Engineer: Which surface of the target does this nanobody cover?

Analyst: It starts on a mostly helical face of a DUF1617 family protein from Weissella, with its framework against a neighbouring loop. Every structure and effect described here is computed by a predictive model rather than measured.

Engineer: The target sequence is: MKLKNYQIYMIGNYLQSLTLPAQVSRAKSKLIAKMNDVLRDQHDDEQELLNQFNATKTDQGWDFGTVENKQAYEVELDKLKSEIVVISISEYPTLEQALKDYFKTYDGDIAPEYADVFDAFYDALEIEENEEN

The starting nanobody is: QLQLQESGPGLVKPSETLSLTCTVSGGSISNFGYTWSWIRQPPGKGLEWIGHIFVGVYTDYNPSLENRVTISVDTSKNQFSLKLSSVTAADTAVYYCARGPAFRLADLTRRYRGQGTLVTVSS

A model of the two together, with the target as the first chain:
């Protein structure tokens, strides 16, 4: 799956909200474990970026000293947010297929707060590419 | 509806360990995209961030406290806890637990905070 860094936490939260068949639930658990590793790396990258800009922690967030420094940080943060991350459970091919098969015909209700997240997740599964054969 | 409730002793002796628990209802502490935080407000001062945890991913502490602070979770009880060792009178404050975003990247801006509990450090 190819995702932007900022999408991962919302997709993980959505998936945890679902009641799933056993094999799909196992596939979800494997995917969540991969997402946790990516989220840890994102946290480390954000901390390094904050250090590069000499940011100091406050109760309201982070202090950059000047507006100019904060704006420069925000430019780099936007680049980090937009980075593509590859997440795969292809070492579990039966589980990966069960996940794709389940969502291919998914017709359950989608809460409004998850509508954009569901679209991103569905597109990231690449279901149609696997079906061209 | 998400609710957070602090609990623990209101009085702690100097040099002892302050121990508080936050019970969360109306949501899971294991939800993605959220940190679970401890903050405090000493008398007549502003809020001070103590630390936070993203369950299963990372824990961060205020550098000024990190040698004395531990945040832990009990997912079976949907609780997270604070231990602050070697307390002094300077640790007297109202302590709050809170939910915040896991990353600055997150658009999850709603903050939920408990009502707070006063902890006094006194002999």
């Amino acid at each position: 799956m190819k995702l932007k860094n900022y999408q991962i936490y919302m997709i993980g939260n959505y998936l945890q909200s679902l009641t799933l068949p056993a094999q799909v639930s196992r596939a979800k658990s494997k995917l969540i474990a991969k997402m946790n590793d990516v989220l840890r790396d994102q946290h480390d990258d954000e901390q390094e970026l904050l250090n590069q800009f000499n940011a100091t922690k406050t109760d309201q967030g982070w202090d950059f000293g000047t507006v100019e420094n904060k704006q420069a940080y925000e430019v780099e943060l936007d680049k980090l947010k937009s980075e593509i991350v590859v997440i795969s459970i292809s070492e579990y091919p039966t589980l990966e297929q069960a996940l794709k098969d389940y969502f291919k015909t998914y017709d359950g209700d989608i809460a409004p707060e998850y509508a954009d997240v569901f679209d991103a997740f569905y597109d990231a599964l690449e279901i149609e590419e696997n079906e061209e054969n | 509806q998400l609710q957070l409730q602090e609990s623990g002793p209101g009085l702690v002796k100097p040099s002892e360990t302050l121990s508080l628990t936050c019970t969360v209802s109306g949501g899971s502490i294991s939800n993605f995209g959220y940190t679970w935080s401890w903050i405090r407000q000493p008398p007549g001062k502003g809020l001070e961030w103590i630390g936070h945890i993203f369950v299963g991913v990372y824990t961060d502490y205020n550098p000024s406290l990190e040698n004395r602070v531990t945040i832990s979770v009990d997912t079976s009880k949907n609780q997270f806890s604070l231990k602050l060792s070697s307390v002094t009178a300077a640790d007297t404050a109202v302590y709050y637990c809170a939910r915040g975003p896991a990353f600055r990247l997150a658009d999850l801006t709603r903050r939920y905070r408990g009502q707070g509990t006063l902890v006094t450090v006194s002999s």

Numbering runs sequentially along each chain, with no antibody scheme. What happens with F to Q at binder position 32 and D to F at position 107?

Analyst: F32 in CDR1 nestles among target residues including Y9, G12, N13 and L39, while D107 in CDR3 has no stable partner. The pair is predicted to be deleterious. The variant cannot be placed reliably, so lost hydrophobic packing is only a possible cause.

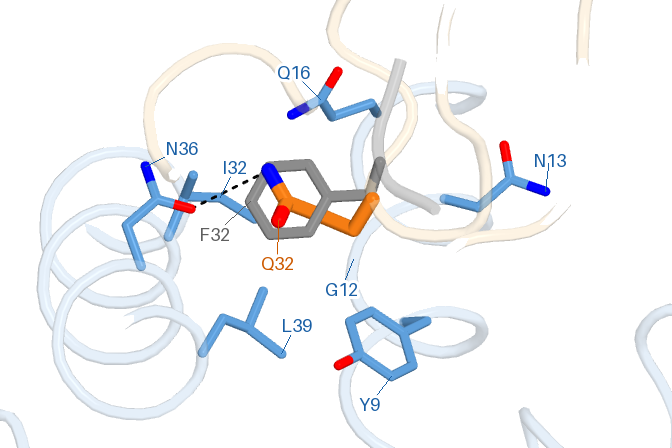
F to Q at position 32, with the old side chain gray, the new one orange, and target residues including Y9, N13 and L39 blue. In every panel, a dashed line is a polar contact in that particular model; some don't hold up in repeat predictions, and the text doesn't count them.

Engineer: What about F to L at position 32 with G to L at position 33?

Analyst: F32 occupies that same patch, and G33 only grazes target Y9. Predicted affinity increases, making this the current lead. Both leucines rest against Y9, and the binder's N31 and L32 backbone form hydrogen bonds to target N13. Leucine may seat the loop better while keeping it hydrophobic.

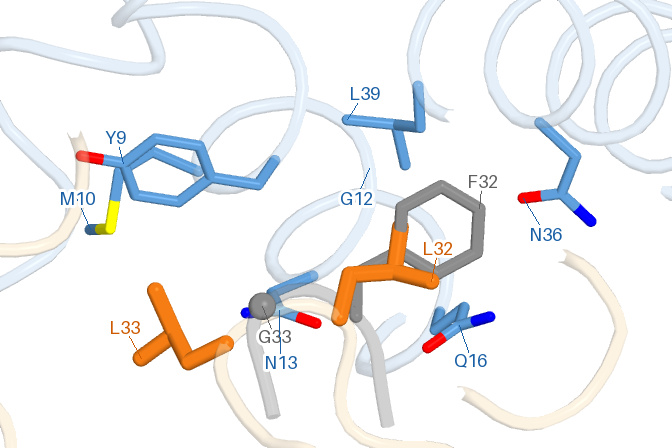
F to L at position 32 and G to L at position 33, beside target Y9, N13 and L39.

Engineer: And S to T at position 30 with A to L at position 106?

Analyst: S30 brushes target Q16, and A106 brushes target Y9. This variant underperforms the current lead in silico. T30 remains peripheral, while L106 gains packing against target Y6 and Y9, so the contacts do not explain the decline.

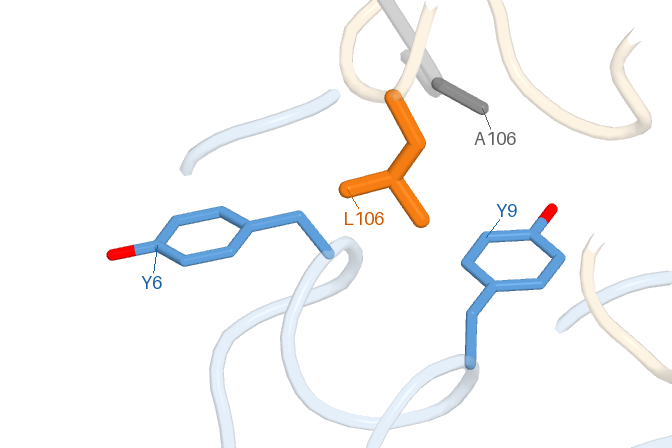
A to L at position 106, near target Y6 and Y9.

Engineer: In CDR2, how do G to Y at position 56 and D to I at position 60 fare?

Analyst: G56 lies at the edge of target N36, and D60 hydrogen-bonds to target H43. Predicted affinity decreases sharply, and no dependable binding arrangement emerges. Isoleucine cannot make that side-chain bond, and tyrosine may strain a turn suited to glycine.

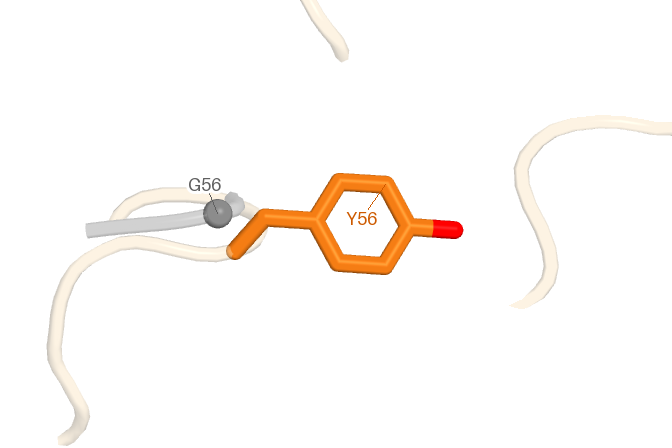
G to Y at position 56, with the variant overlaid on the earlier design's pose.

Engineer: Take L to I at position 33, F to I at position 54, L to H at position 105 and A to S at position 106.

Analyst: L33 contacts target Y9, which A106 skims. F54 meets target L39, and L105 meets target L77 and K81. The combination is predicted to be strongly deleterious. Its placement is uncertain, but disturbing several nonpolar contacts at once could be responsible.

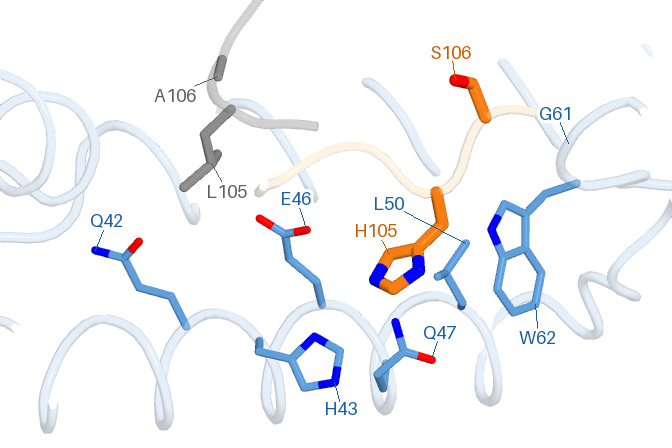
L to H at position 105 and A to S at position 106, overlaid on the earlier pose near target H43, E46 and W62.

Engineer: What does L to F at position 32 do alone?

Analyst: L32 touches target Y9, G12 and L39, and its backbone bonds to N13. The replacement is expected to reduce affinity. Phenylalanine reaches more of the target but loses that bond, suggesting that backbone placement matters more here than added bulk.

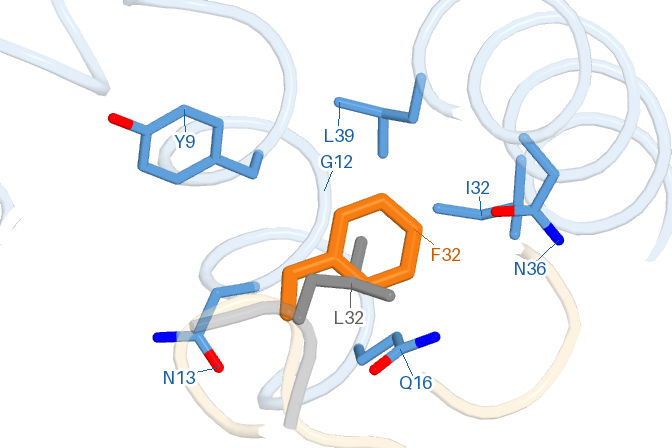
L to F at position 32, among target Y9, N13, Q16 and L39.

Engineer: Suppose L to F at position 32 comes with L to G at position 33, F to T at position 103 and L to R at position 108.

Analyst: Both CDR1 leucines lean on target Y9, F103 leans on target Q42, and L108 has no lasting contact. This variant outperforms in silico and becomes the current lead. The binder shifts: T103 hydrogen-bonds to Q42 and packs against target Y9 and L39, while the F32 and G33 backbones bond to target Q16 and Y9, respectively. R108 remains unengaged. The smaller threonine may let CDR3 settle differently, though its effect is not isolated.

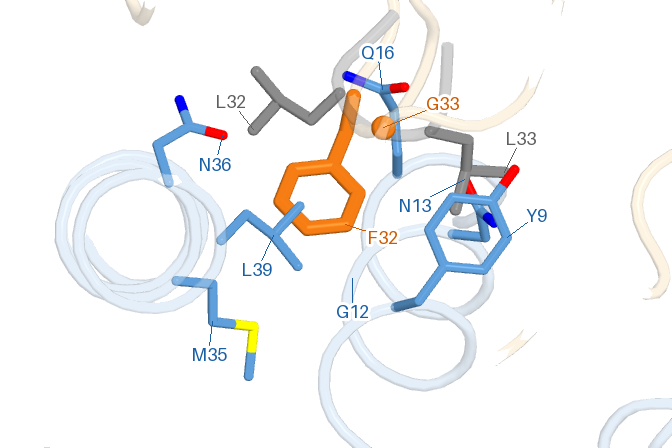
L to F at position 32 and L to G at position 33 near target Y9 and Q16, with the old binder overlaid on the new pose.

Engineer: From there, what about F to L at position 32 and P to D at position 101?

Analyst: F32 spreads across the patch between target Y9 and L39, and P101 also touches Y9. The pair is predicted to be beneficial and is carried forward. The pose moves again. L32 regains its backbone bond to target N13, and T103 trades its bond to target Q42 for a backbone bond to K81. D101 has no consistent partner, so any contribution from it may come through loop shape.

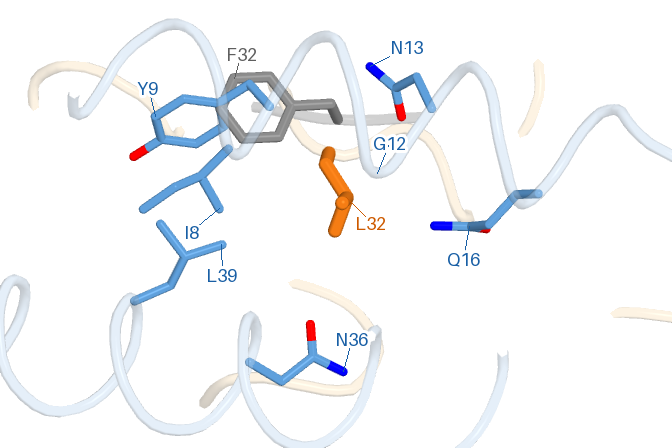
F to L at position 32 near target Y9, G12 and N13, with the old binder overlaid on the new pose.

Engineer: Consider G to M at position 33, H to Y at position 52, Y to P at position 58 and A to V at position 106.

Analyst: G33 grazes target Y9, H52 has no regular partner, Y58 rests on target H43, and A106 sits against target W62 and F64. Predicted affinity decreases greatly. M33 and Y52 gain contacts, but P58 leaves H43, G56 loses its backbone bond to target R40, and V57 loses packing. Proline may distort CDR2, although the other replacements could share the blame.

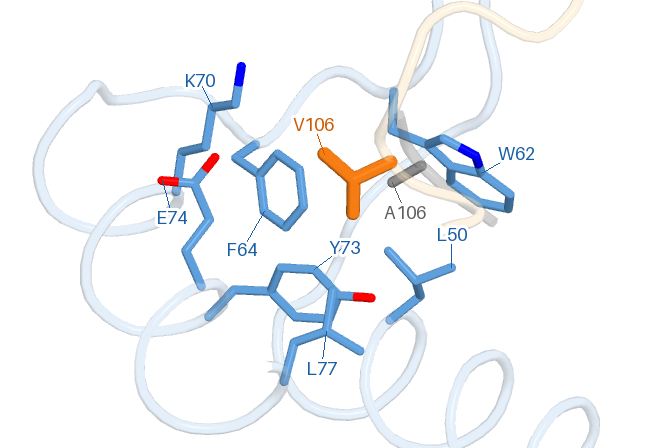
A to V at position 106, near target W62, F64 and Y73.

Engineer: And Y to A at position 58 by itself?

Analyst: The tyrosine lies against target H43. This replacement is expected to enhance affinity and joins the current lead. Alanine still touches H43, binder H52 gains a hydrogen bond to it, and L32 reaches target L39. Removing the ring probably gives neighbouring residues room to fit.

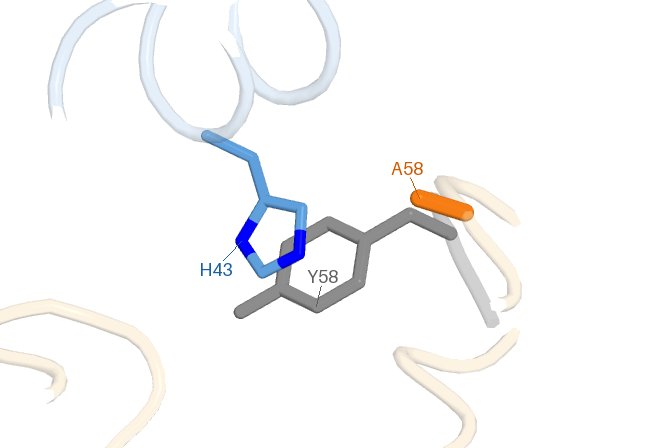
Y to A at position 58, beside target H43.

Engineer: How about L to S at position 32, D to Q at position 60, A to Y at position 102 and T to W at position 103?

Analyst: L32 and T103 both contact target Y9, D60 bonds to target H43 and Q47, and A102 just reaches target E46. The set is predicted to be highly deleterious, with no trustworthy pose. Two large rings may crowd CDR3 while serine gives up hydrophobic packing in CDR1.

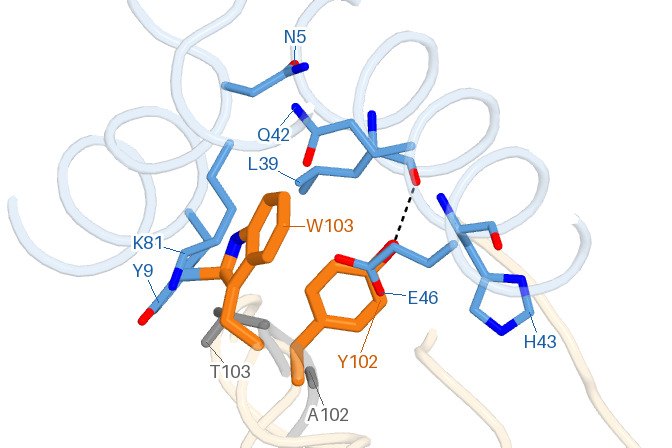
T to W at position 103 and A to Y at position 102, near target Y9, E46 and K81.

Engineer: What follows from L to F at position 32 with D to E at position 107?

Analyst: L32 holds its place by target Y9, G12 and L39, while D107 makes no persistent contact. The variant underperforms in silico. F32 keeps the backbone bond to target N13 this time, so losing that bond cannot be phenylalanine's only drawback. Binder F54 moves from target H43 to Y9, which may matter, and E107 stays free.

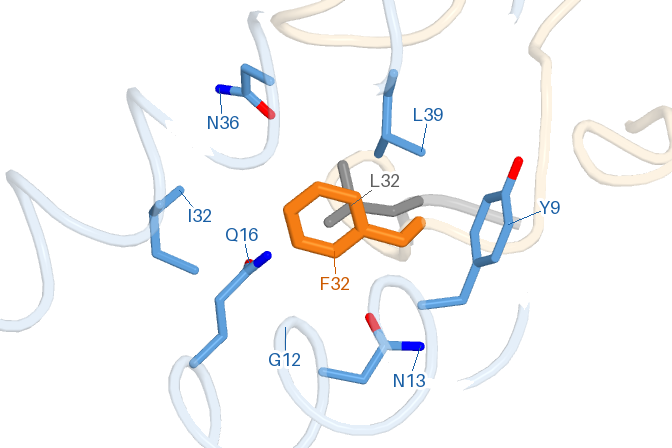
L to F at position 32, surrounded by target Y9, G12, N13 and L39.

Engineer: And A to Y at position 58 with D to E at position 107?

Analyst: A58 touches target H43, and D107 is unpaired. Together the replacements are expected to reduce affinity. Y58 contacts H43, but binder H52 and F54 both lose it, while E107 merely skims target Q60 and G61. This fits the earlier suggestion that tyrosine crowds its neighbours.

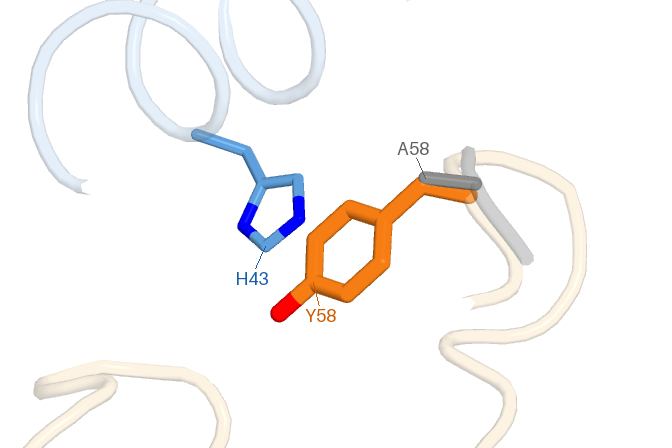
A to Y at position 58, next to target H43.

Engineer: Take L to Y at position 32, G to L at position 33, F to H at position 54 and R to D at position 111.

Analyst: L32 and, lightly, G33 touch target Y9. F54 covers target L39 and H43, and R111 forms a salt bridge with target D59. The combination is predicted to be neutral, so the current lead stays. Y32 adds a hydrogen bond to target N36 and L33 packs against target Y9 and M10, but H54 makes little contact and the salt bridge disappears. Gains and losses may cancel.

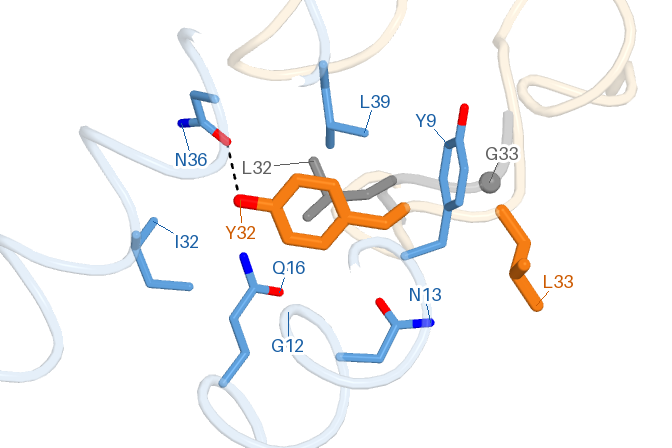
L to Y at position 32 and G to L at position 33, near target Y9, N13 and N36.

Engineer: What about R to Y at position 99 and L to W at position 105?

Analyst: R99 makes a backbone bond to target Q60, and L105 fits against target H43, E46 and L50. Predicted affinity decreases steeply. The binder shifts, Y99 disengages, W105 lands on target Y9, and bonds to target N13, H43 and K81 are lost. Tryptophan may be too large for the leucine's site.

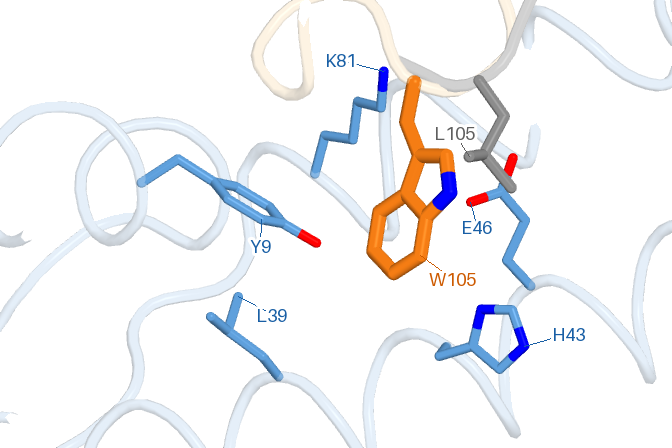
L to W at position 105 near target Y9, H43 and E46, with the old binder overlaid on the new pose.

Engineer: And T to F at position 103 with R to G at position 104?

Analyst: T103 contacts target Y9 and K81, while R104 lies along target L77 and K81 and forms a salt bridge with D78. The variant underperforms by a wide margin in silico. F103 finds other packing and the G104 backbone bonds to target E46, but these probably cannot make up for the lost salt bridge and backbone bond to K81.

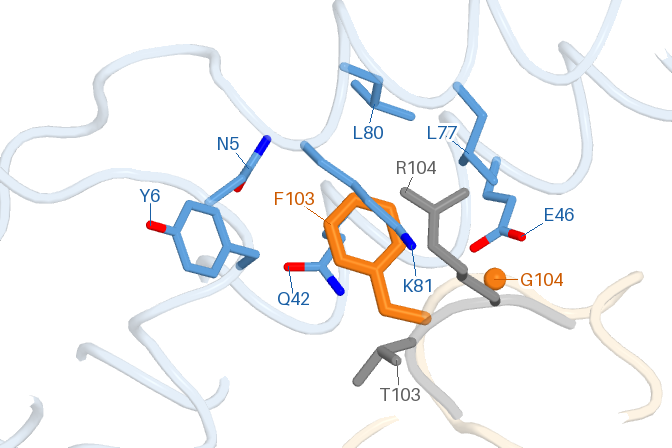
T to F at position 103 and R to G at position 104, near target E46, L77 and K81.

Engineer: Which design ranks highest overall?

Analyst: The variant that adds alanine at position 58 does: QLQLQESGPGLVKPSETLSLTCTVSGGSISNLGYTWSWIRQPPGKGLEWIGHIFVGVATDYNPSLENRVTISVDTSKNQFSLKLSSVTAADTAVYYCARGDATRLADRTRRYRGQGTLVTVSS

It differs from the start by L32, A58, D101, T103 and R108. Its predicted affinity is far higher, and its interface is modelled with confidence.

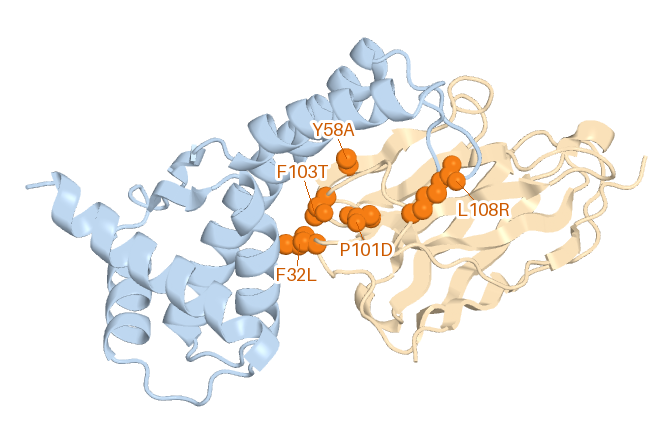
The whole final complex, with the target pale blue, the binder pale orange, and side chains that differ from the start as orange spheres.

Engineer: So what does this target want from a binder?

Analyst: In CDR1, the predictions favor leucine at position 32, packed against target Y9, G12 and L39 with its backbone bonded to N13, though aromatics are tolerated in some combinations. In CDR2, they favor a small alanine at position 58, which leaves room for H52, F54 and D60 around target H43, while the G56 and V57 backbones hold target R40.

In CDR3, they favor compact threonine at 103, arginine at 104 opposite target D78, leucine at 105 against target L50, and alanine at 106 by target W62 and F64. R111 and the framework meet the target loop at D59. Binder D101 and R108 are retained without evidence of individual benefit.

The predictions disfavor small polar residues at 32, tyrosine at 56, proline at 58, large rings at 102, 103 or 105, and removing the charge at 60 or 104. Those warnings all come from combined replacements; only the preferences for leucine over phenylalanine at 32 and alanine over tyrosine at 58 rest on single changes.